Biochemist: The target is a NIPSNAP family protein from Hyphomicrobiales, possibly just one domain of it: MIVEERIYTLQPGKVADYFRIEAEHGADIYLRTMGNVVGIFTTEVGTLNQVIHMVAFDDLADRTRRRQALRADPAWEAYARQVRPMIVHQENRLMVPAPFSPLR

The starting binder is a nanobody, numbered sequentially rather than by an antibody scheme: QVQLVESGGGLVQPGGSLRLSCAASGFTFSSAVLNWYRQVPGQGLEWVTSIGRRGIPLYADSVKGRFTVSRDNPKSTVSLQMNSLKPEDTGVYYCMAYVAGRGYTDHWGQGTQVTVSS

Predicted complex (target, then binder):
Amino acid sequence: MIVEERIYTLQPGKVADYFRIEAEHGADIYLRTMGNVVGIFTTEVGTLNQVIHMVAFDDLADRTRRRQALRADPAWEAYARQVRPMIVHQENRLMVPAPFSPLR
Amino acid sequence: QVQLVESGGGLVQPGGSLRLSCAASGFTFSSAVLNWYRQVPGQGLEWVTSIGRRGIPLYADSVKGRFTVSRDNPKSTVSLQMNSLKPEDTGVYYCMAYVAGRGYTDHWGQGTQVTVSS
Repeated sequence: MIVEERIYTLQPGKVADYFRIEAEHGADIYLRTMGNVVGIFTTEVGTLNQVIHMVAFDDLADRTRRRQALRADPAWEAYARQVRPMIVHQENRLMVPAPFSPLR
Repeated sequence: QVQLVESGGGLVQPGGSLRLSCAASGFTFSSAVLNWYRQVPGQGLEWVTSIGRRGIPLYADSVKGRFTVSRDNPKSTVSLQMNSLKPEDTGVYYCMAYVAGRGYTDHWGQGTQVTVSS
């Protein structure tokens, strides 16, 4: 198992708009295509204006396949065009669970 | 138990209009995102439009400005108004819903044929 944390830093004040648009279209596509979404979050304290998606994959090949399917989905592209202008910076981490992690 | 039944297809000349309807049952309609797909001869399955729970639509670039999707939650119906039809719009049109449960499950109707020919 690997876990990816994808962090989008948005323009100030855009988190509510981002989540509203995501709830209408993006979430259903993302949840279906990624398969094992750990969670979708925003920061309460620390770096503000961030949206965080955490997804678990079987391995890197599984991640590659699911990411490719997402990028090839025209419905995803139509959704993504609406939120992409809100994103100022993107970063990610690929992580492995500890042996005692509940998610492993 | 989930059923989606499309209707309203037919033969129409280029520039004409059709209205497709999809009657849904067996799930909480108001909580689902509704979709239209089409099977175009020689091109496989193509996404046409989606309409979210709050009634906000998304459209494929090829149909934007010509097609209008709408939903009627009390009647459990999603509709597709197709205007300014072109020969390339010819295909079998399918209604599809993501239904929340233990994960999301795709449910498809049987399809309705749309033929645009002079």

Where does it sit?

Structural biologist: On a helical surface formed by the target's Ala23 to Arg32 and Pro74 to Gln82. The binder's CDR2 lies along Glu24 and His25, CDR3 reaches Asp28, Leu31 and Arg32, and the framework meets the second stretch. All structures and binding outcomes here are computed, not measured.

Biochemist: Take Ile51 to Tyr, Gly52 to Lys, Leu58 to Ser and Asp106 to Trp in the binder. Improvement or regression?

Structural biologist: A large predicted regression, with no reliable docking. Leu58 in CDR2 rests against the target's His25, Ala78 and Tyr79, while the other three only graze the surface. Serine may leave that patch uncovered and lysine may crowd the loop, but their effects can't be separated.

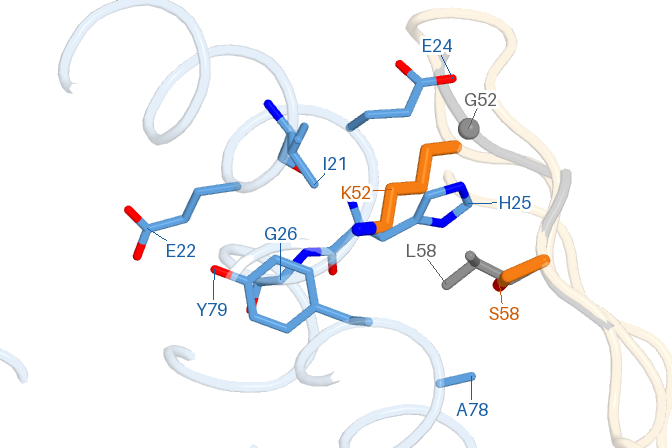
Leu58 to Ser and Gly52 to Lys, overlaid on the earlier pose, with old side chains gray, new ones orange and target residues, including Glu24, His25 and Tyr79, blue. Only one of the repeated predictions is pictured each time, with dashes for its possible hydrogen bonds; a bond that most other predictions lack is treated as absent in the text.

Biochemist: Does the Ile56 to Val mutant bind less well than the running best?

Structural biologist: No, about as well in the prediction, so isoleucine stays. Both residues lie against the target's Glu24 and make backbone hydrogen bonds to Glu24 and His25. The extra methyl group seems dispensable.

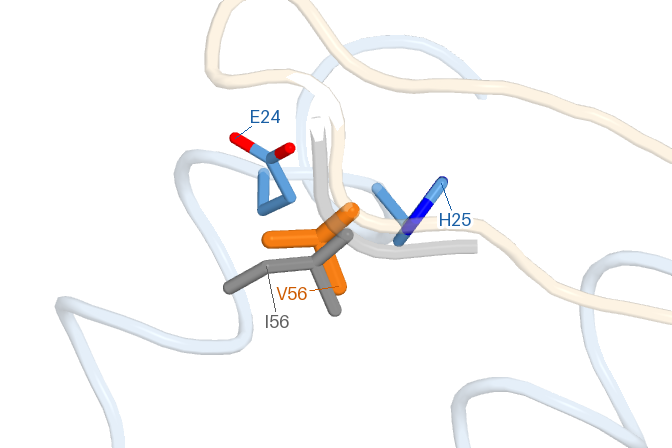
Ile56 to Val beside the target's Glu24 and His25.

Biochemist: Should Tyr98 to Asp go into affinity maturation?

Structural biologist: No, it is predicted to undermine binding severely. This CDR3 ring leans on the target's Asp28 and Arg32, and the mutant finds no dependable pose. Aspartate probably both removes packing surface and repels Asp28.

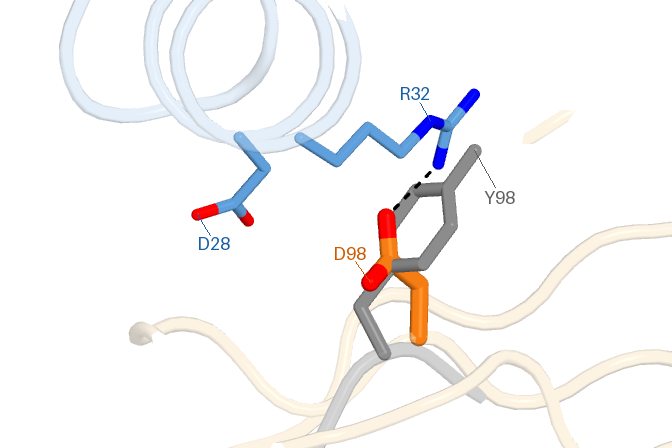
Tyr98 to Asp with the target's Asp28 and Arg32.

Biochemist: Does Tyr104 to Trp improve recognition?

Structural biologist: No, predicted recognition worsens. Either ring at this CDR3 position touches the target's Leu31, so the contacts don't explain the loss.

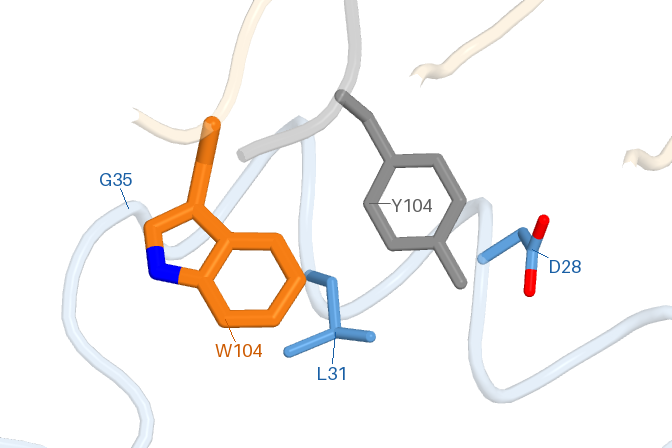
Tyr104 to Trp near the target's Asp28 and Leu31.

Biochemist: Would Ile56 to Ser, Pro57 to Thr, Leu58 to Gln and Asp106 to Glu bind more strongly?

Structural biologist: No, far more weakly by prediction, without a settled placement. Ile56 and Leu58 supply CDR2's hydrophobic cover around the target's His25, and both turn polar. Losing proline may also loosen the loop, though no single change can be blamed.

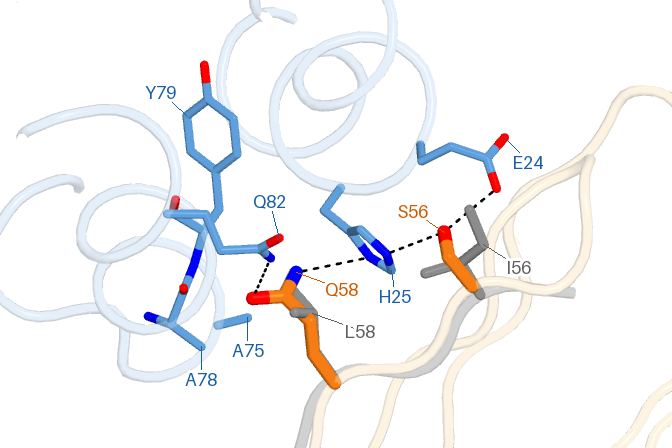
Leu58 to Gln and Ile56 to Ser with the target's Glu24, His25 and Tyr79.

Biochemist: What does Ile56 to Leu do to affinity?

Structural biologist: It lowers predicted affinity. Leucine keeps the backbone bonds and adds packing on the target's His25, but the binder's Arg54 stops leaning on Glu24. Since valine is tolerated, this position may prefer a side chain that branches next to the backbone.

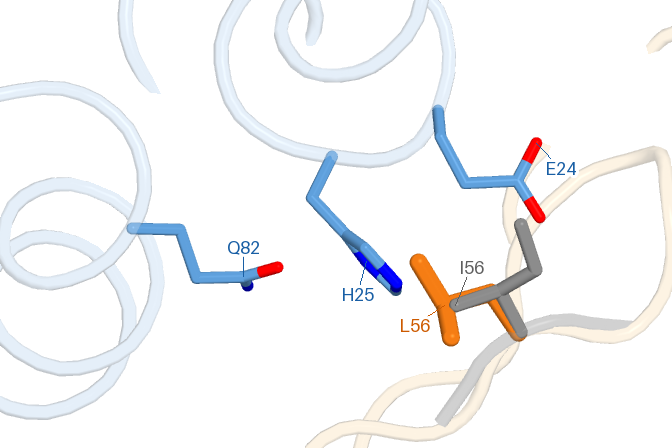
Ile56 to Leu beside the target's Glu24 and His25.

Biochemist: Is Gly52 to Thr a step forward or back?

Structural biologist: A step back in the model. Glycine hardly meets the target, whereas threonine hydrogen-bonds to its Glu24 backbone and touches His25. The binder's Asp106 also gains a salt bridge to Arg32, while its Arg53 releases Ala23 and its Arg54 leaves Arg20. Perhaps a side chain here strains the loop, so added contacts need not mean a better fit.

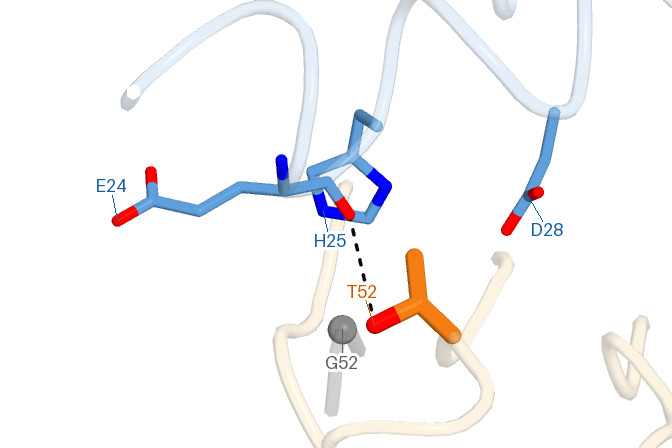
Gly52 to Thr with the target's Glu24, His25 and Asp28.

Biochemist: Do Ile51 to Ala, Arg53 to Thr, Tyr98 to Lys and Tyr104 to Pro weaken binding?

Structural biologist: Yes, greatly, as predicted, and no convincing complex forms. The mutant gives up Arg53's salt bridge to the target's Asp28, along with the rings covering Asp28, Leu31 and Arg32. Any of those losses could matter.

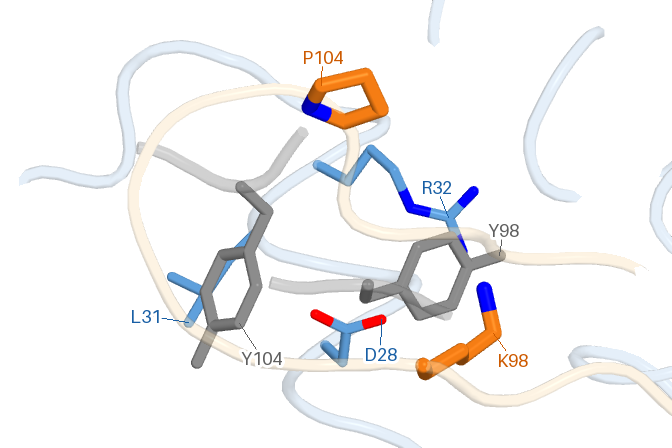
Tyr98 to Lys and Tyr104 to Pro with the target's Asp28, Leu31 and Arg32.

Biochemist: Are Ser50 to Thr, Ile51 to Met, Arg54 to Asn and Tyr104 to Lys worth taking forward?

Structural biologist: No, predicted binding falls sharply and the pose becomes uncertain. The binder's Ser50 and Ile51 only brush the target's His25, while its Arg54 lies against Arg20 and Glu24. Lysine may be a poor substitute for the ring on the target's Leu31, but that isn't isolated.

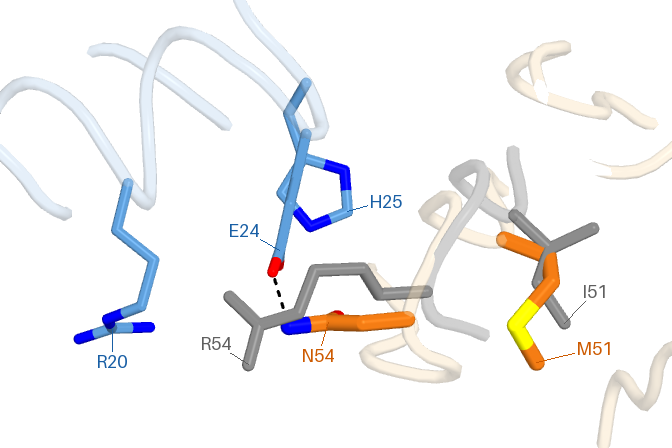
Arg54 to Asn and Ile51 to Met near the target's Arg20, Glu24 and His25.

Biochemist: Is recognition better with Ile51 to Tyr, Arg53 to Ile, Tyr59 to Phe and Tyr104 to Ser?

Structural biologist: No, it is predicted to be much worse, with no trustworthy pose. Ile51 and Tyr59 have little contact to lose. The likelier costs are that isoleucine cannot pair with the target's Asp28 and serine offers Leu31 little surface.

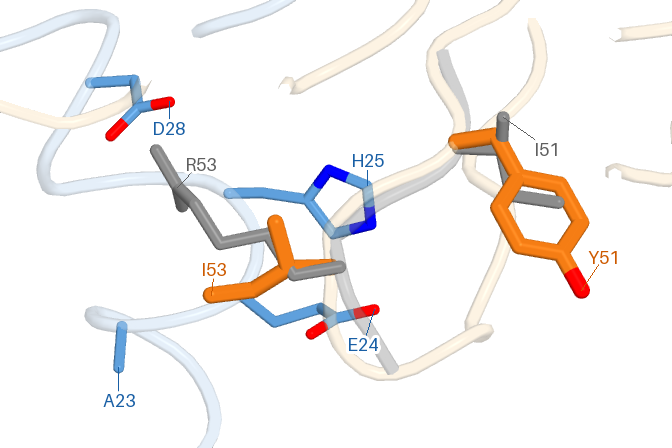
Arg53 to Ile and Ile51 to Tyr, overlaid on the earlier pose, with the target's Ala23, His25 and Asp28.

Biochemist: Is Gly55 to Tyr predicted to bind more strongly?

Structural biologist: No, it appears comparable, so the starting design remains the running best. The backbone bond to the target's Glu24 survives, and the ring adds no packing. Elsewhere, the binder's Asp106 gains a salt bridge to Arg32 and its Arg53 loses the bond to Ala23.

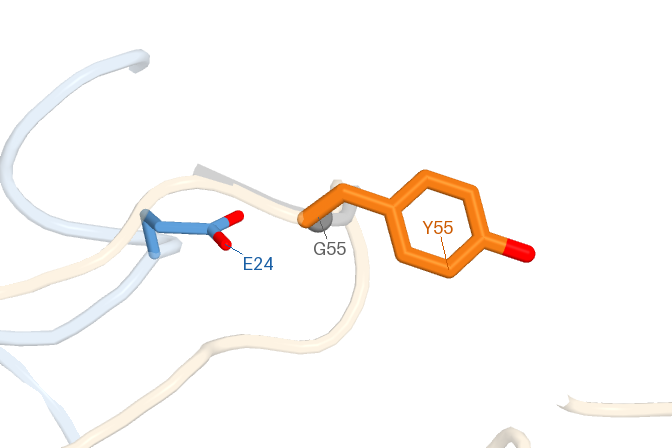
Gly55 to Tyr beside the target's Glu24.

Biochemist: How does Val33 to Ser affect affinity?

Structural biologist: It raises predicted affinity, and this becomes the running best. In CDR1, valine merely presses against the target's Asp28, whereas serine hydrogen-bonds to it, which probably suits a carboxylate better. The binder's Gly52 gains a backbone bond to Glu24, its Ile56 and Asp106 gain packing on His25 and Arg32, and its Arg54 leaves the like-charged Arg20.

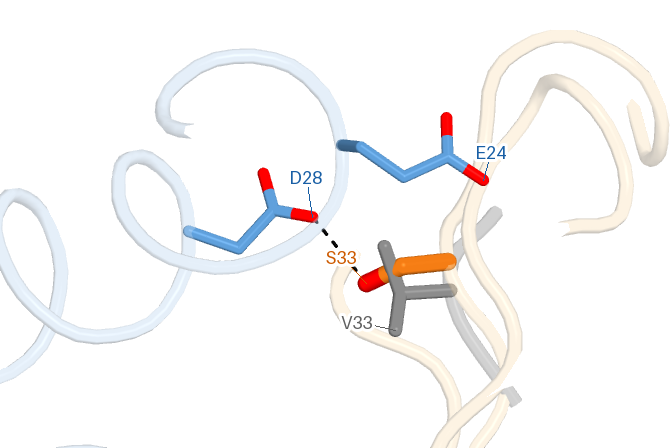
Val33 to Ser with the target's Glu24 and Asp28.

Biochemist: With Ser33 in place, is Tyr98 to Phe an improvement or a regression?

Structural biologist: A predicted improvement, and it is carried forward. The ring still covers the target's Asp28 and Arg32, though the binder's Arg53 lets go of Ala23 and its Asp106 of Arg32. The contacts don't explain the gain. Possibly the hydroxyl is costly to bury, while the aspartate mutant suggests that the ring is useful.

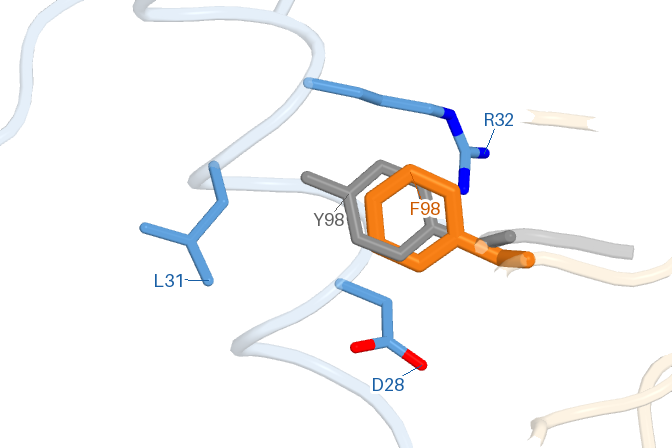
Tyr98 to Phe with the target's Asp28, Leu31 and Arg32.

Biochemist: Does Arg54 to Glu bind less well?

Structural biologist: No, just as well in the model, and arginine stays. Glutamate keeps the backbone bond to the target's Glu24 and also rests against it. Tolerating a charge reversal suggests that the backbone matters more than the side chain here.

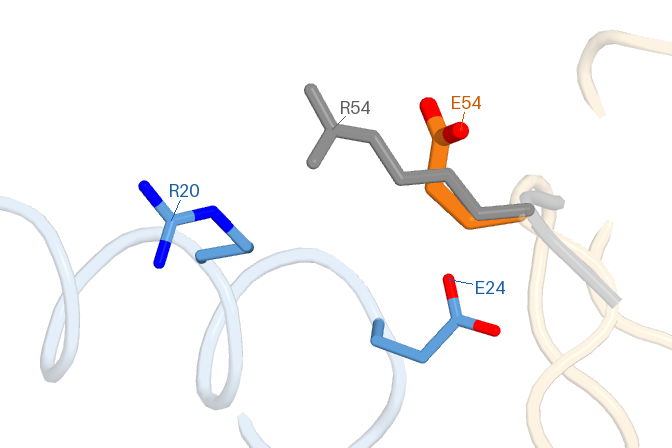
Arg54 to Glu near the target's Arg20 and Glu24.

Biochemist: Does Arg53 to Phe belong in a maturation round?

Structural biologist: No, it is expected to hurt binding. Arginine makes a salt bridge with the target's Asp28 and a backbone bond to Glu24. Phenylalanine loses both and only touches Ala23, apparently a poor exchange on this acidic surface.

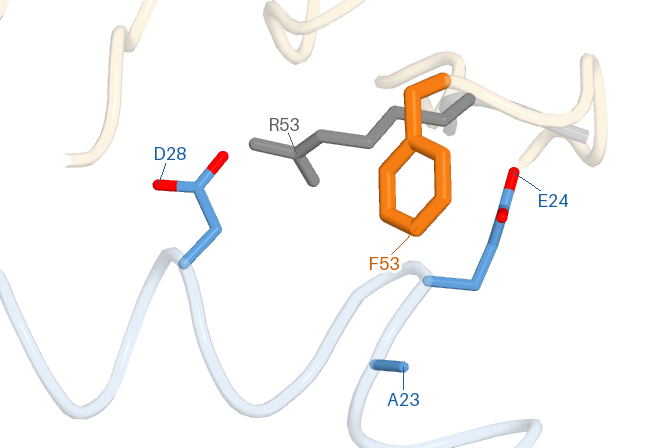
Arg53 to Phe with the target's Ala23, Glu24 and Asp28.

Biochemist: Does Tyr104 to Trp improve recognition alongside Ser33 and Phe98?

Structural biologist: No, predicted recognition is essentially unaffected, so tyrosine stays. Both rings again meet the target's Leu31. The earlier penalty may depend on the surrounding residues, but the larger ring helps in neither setting.

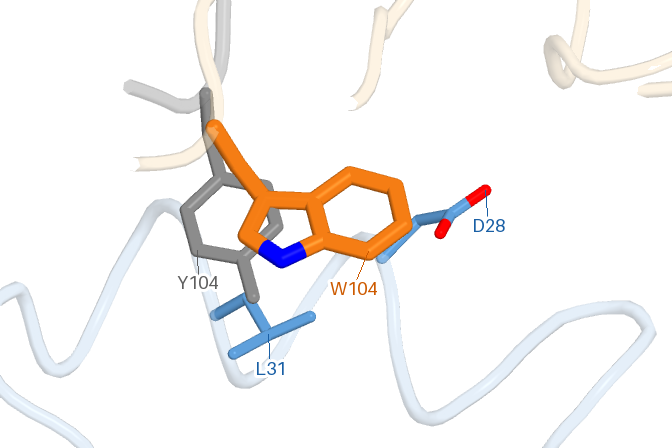
Tyr104 to Trp beside the target's Asp28 and Leu31.

Biochemist: Do Arg54 to Trp, Ile56 to Arg, Leu58 to Ile and Tyr59 to Trp strengthen binding?

Structural biologist: No, predicted binding is far weaker, although the backbone bonds persist and Trp54 adds packing on the target's Ala23 and Glu24. Trp59, like the tyrosine, only skims Ala78. However, the binder's Arg56 approaches the target's like-charged Arg20, and its Ile58 misses Tyr79. Either or both could contribute.

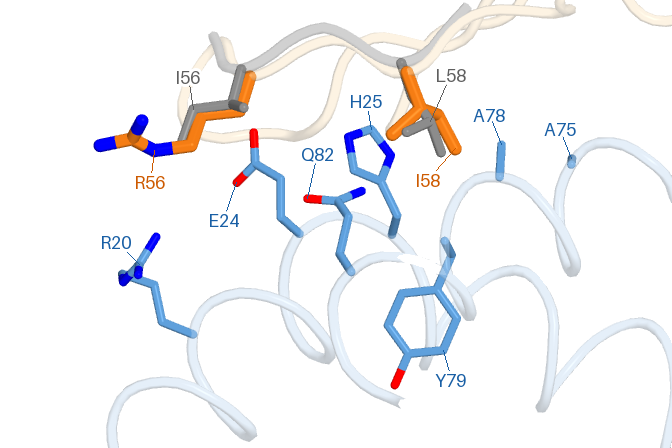
Leu58 to Ile and Ile56 to Arg with the target's Arg20, His25 and Tyr79.

Biochemist: What do Leu34 to Met, Val99 to Asp, Ala100 to Phe and Asp106 to Glu do to affinity?

Structural biologist: Predicted affinity rises, and all four join the running best. None of the old residues has a persistent target contact, nor do Met34 and Asp99. Phe100 now spreads over the target's Ala27, Asp28 and Leu31, the longer Glu106 reaches Arg32, and the binder's Arg53 regains its bond to Ala23. Covering more of the helix plausibly helps, but the credit belongs to the set.

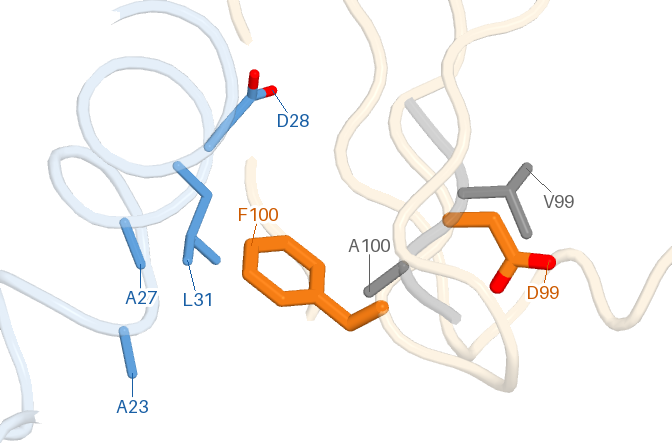
Ala100 to Phe and Val99 to Asp with the target's Ala27, Asp28 and Leu31.

Biochemist: Are Ser33 to Val, Arg54 to Tyr, Ile56 to Pro and Phe98 to Tyr an improvement or a regression?

Structural biologist: A large predicted regression, with no stable docking, so none is kept. Two favorable changes beside the target's Asp28 are undone. Proline also lacks a backbone NH, which could disrupt CDR2's bonds to Glu24 and His25, though the causes can't be disentangled.

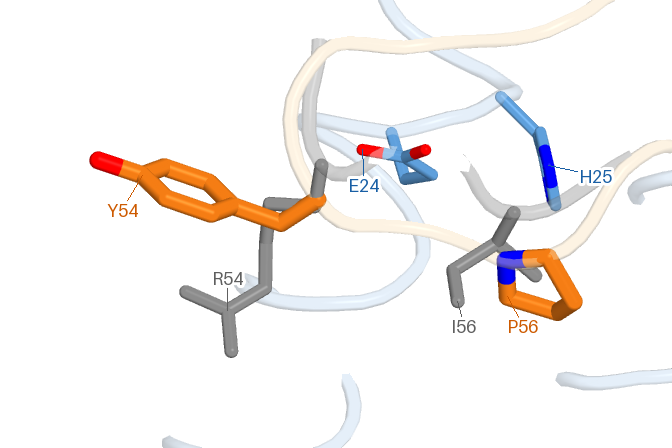
Arg54 to Tyr and Ile56 to Pro, overlaid on the earlier pose, with the target's Glu24 and His25.

Biochemist: Which design comes out best overall?

Structural biologist: The one carrying Ser33, Met34, Phe98, Asp99, Phe100 and Glu106. Its interface is confidently modelled, and it is predicted to bind far better than the start: QVQLVESGGGLVQPGGSLRLSCAASGFTFSSASMNWYRQVPGQGLEWVTSIGRRGIPLYADSVKGRFTVSRDNPKSTVSLQMNSLKPEDTGVYYCMAFDFGRGYTEHWGQGTQVTVSS

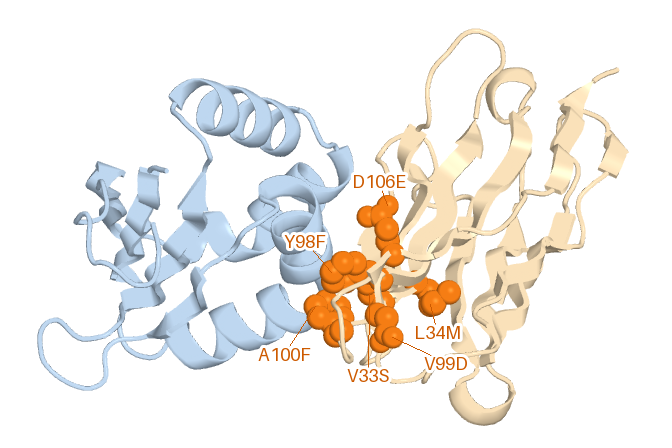
The whole final complex, with the target pale blue, the binder pale orange and side chains that differ from the start as orange spheres.

Biochemist: So what does this target want from a binder?

Structural biologist: The predictions favor a CDR2 backbone that hydrogen-bonds to the target's Glu24 and His25. That loop does best with glycine at 52, isoleucine or valine at 56, and arginine at 53, which in the final model bonds to Ala23 and Glu24 rather than Asp28. Positions 54 and 55 look more permissive. Leu58 covers the target's His25, Ala78 and Tyr79, while the framework's Trp47 rests on Pro74, Ala75 and Ala78 and its Asp61 pairs with Arg81.

Around the target's Asp28, they favor small hydrogen-bonding partners, here the binder's Ser33 and Asn35. Across Ala27, Leu31 and Arg32, they favor the aromatic cover of Phe98, Phe100 and Tyr104, with Met96 and Glu106 also against Arg32.

The single changes argue against threonine at binder position 52, phenylalanine at 53, leucine at 56 and especially aspartate at 98. Less certainly, the combined changes argue against replacing Leu58 or removing the ring at 104.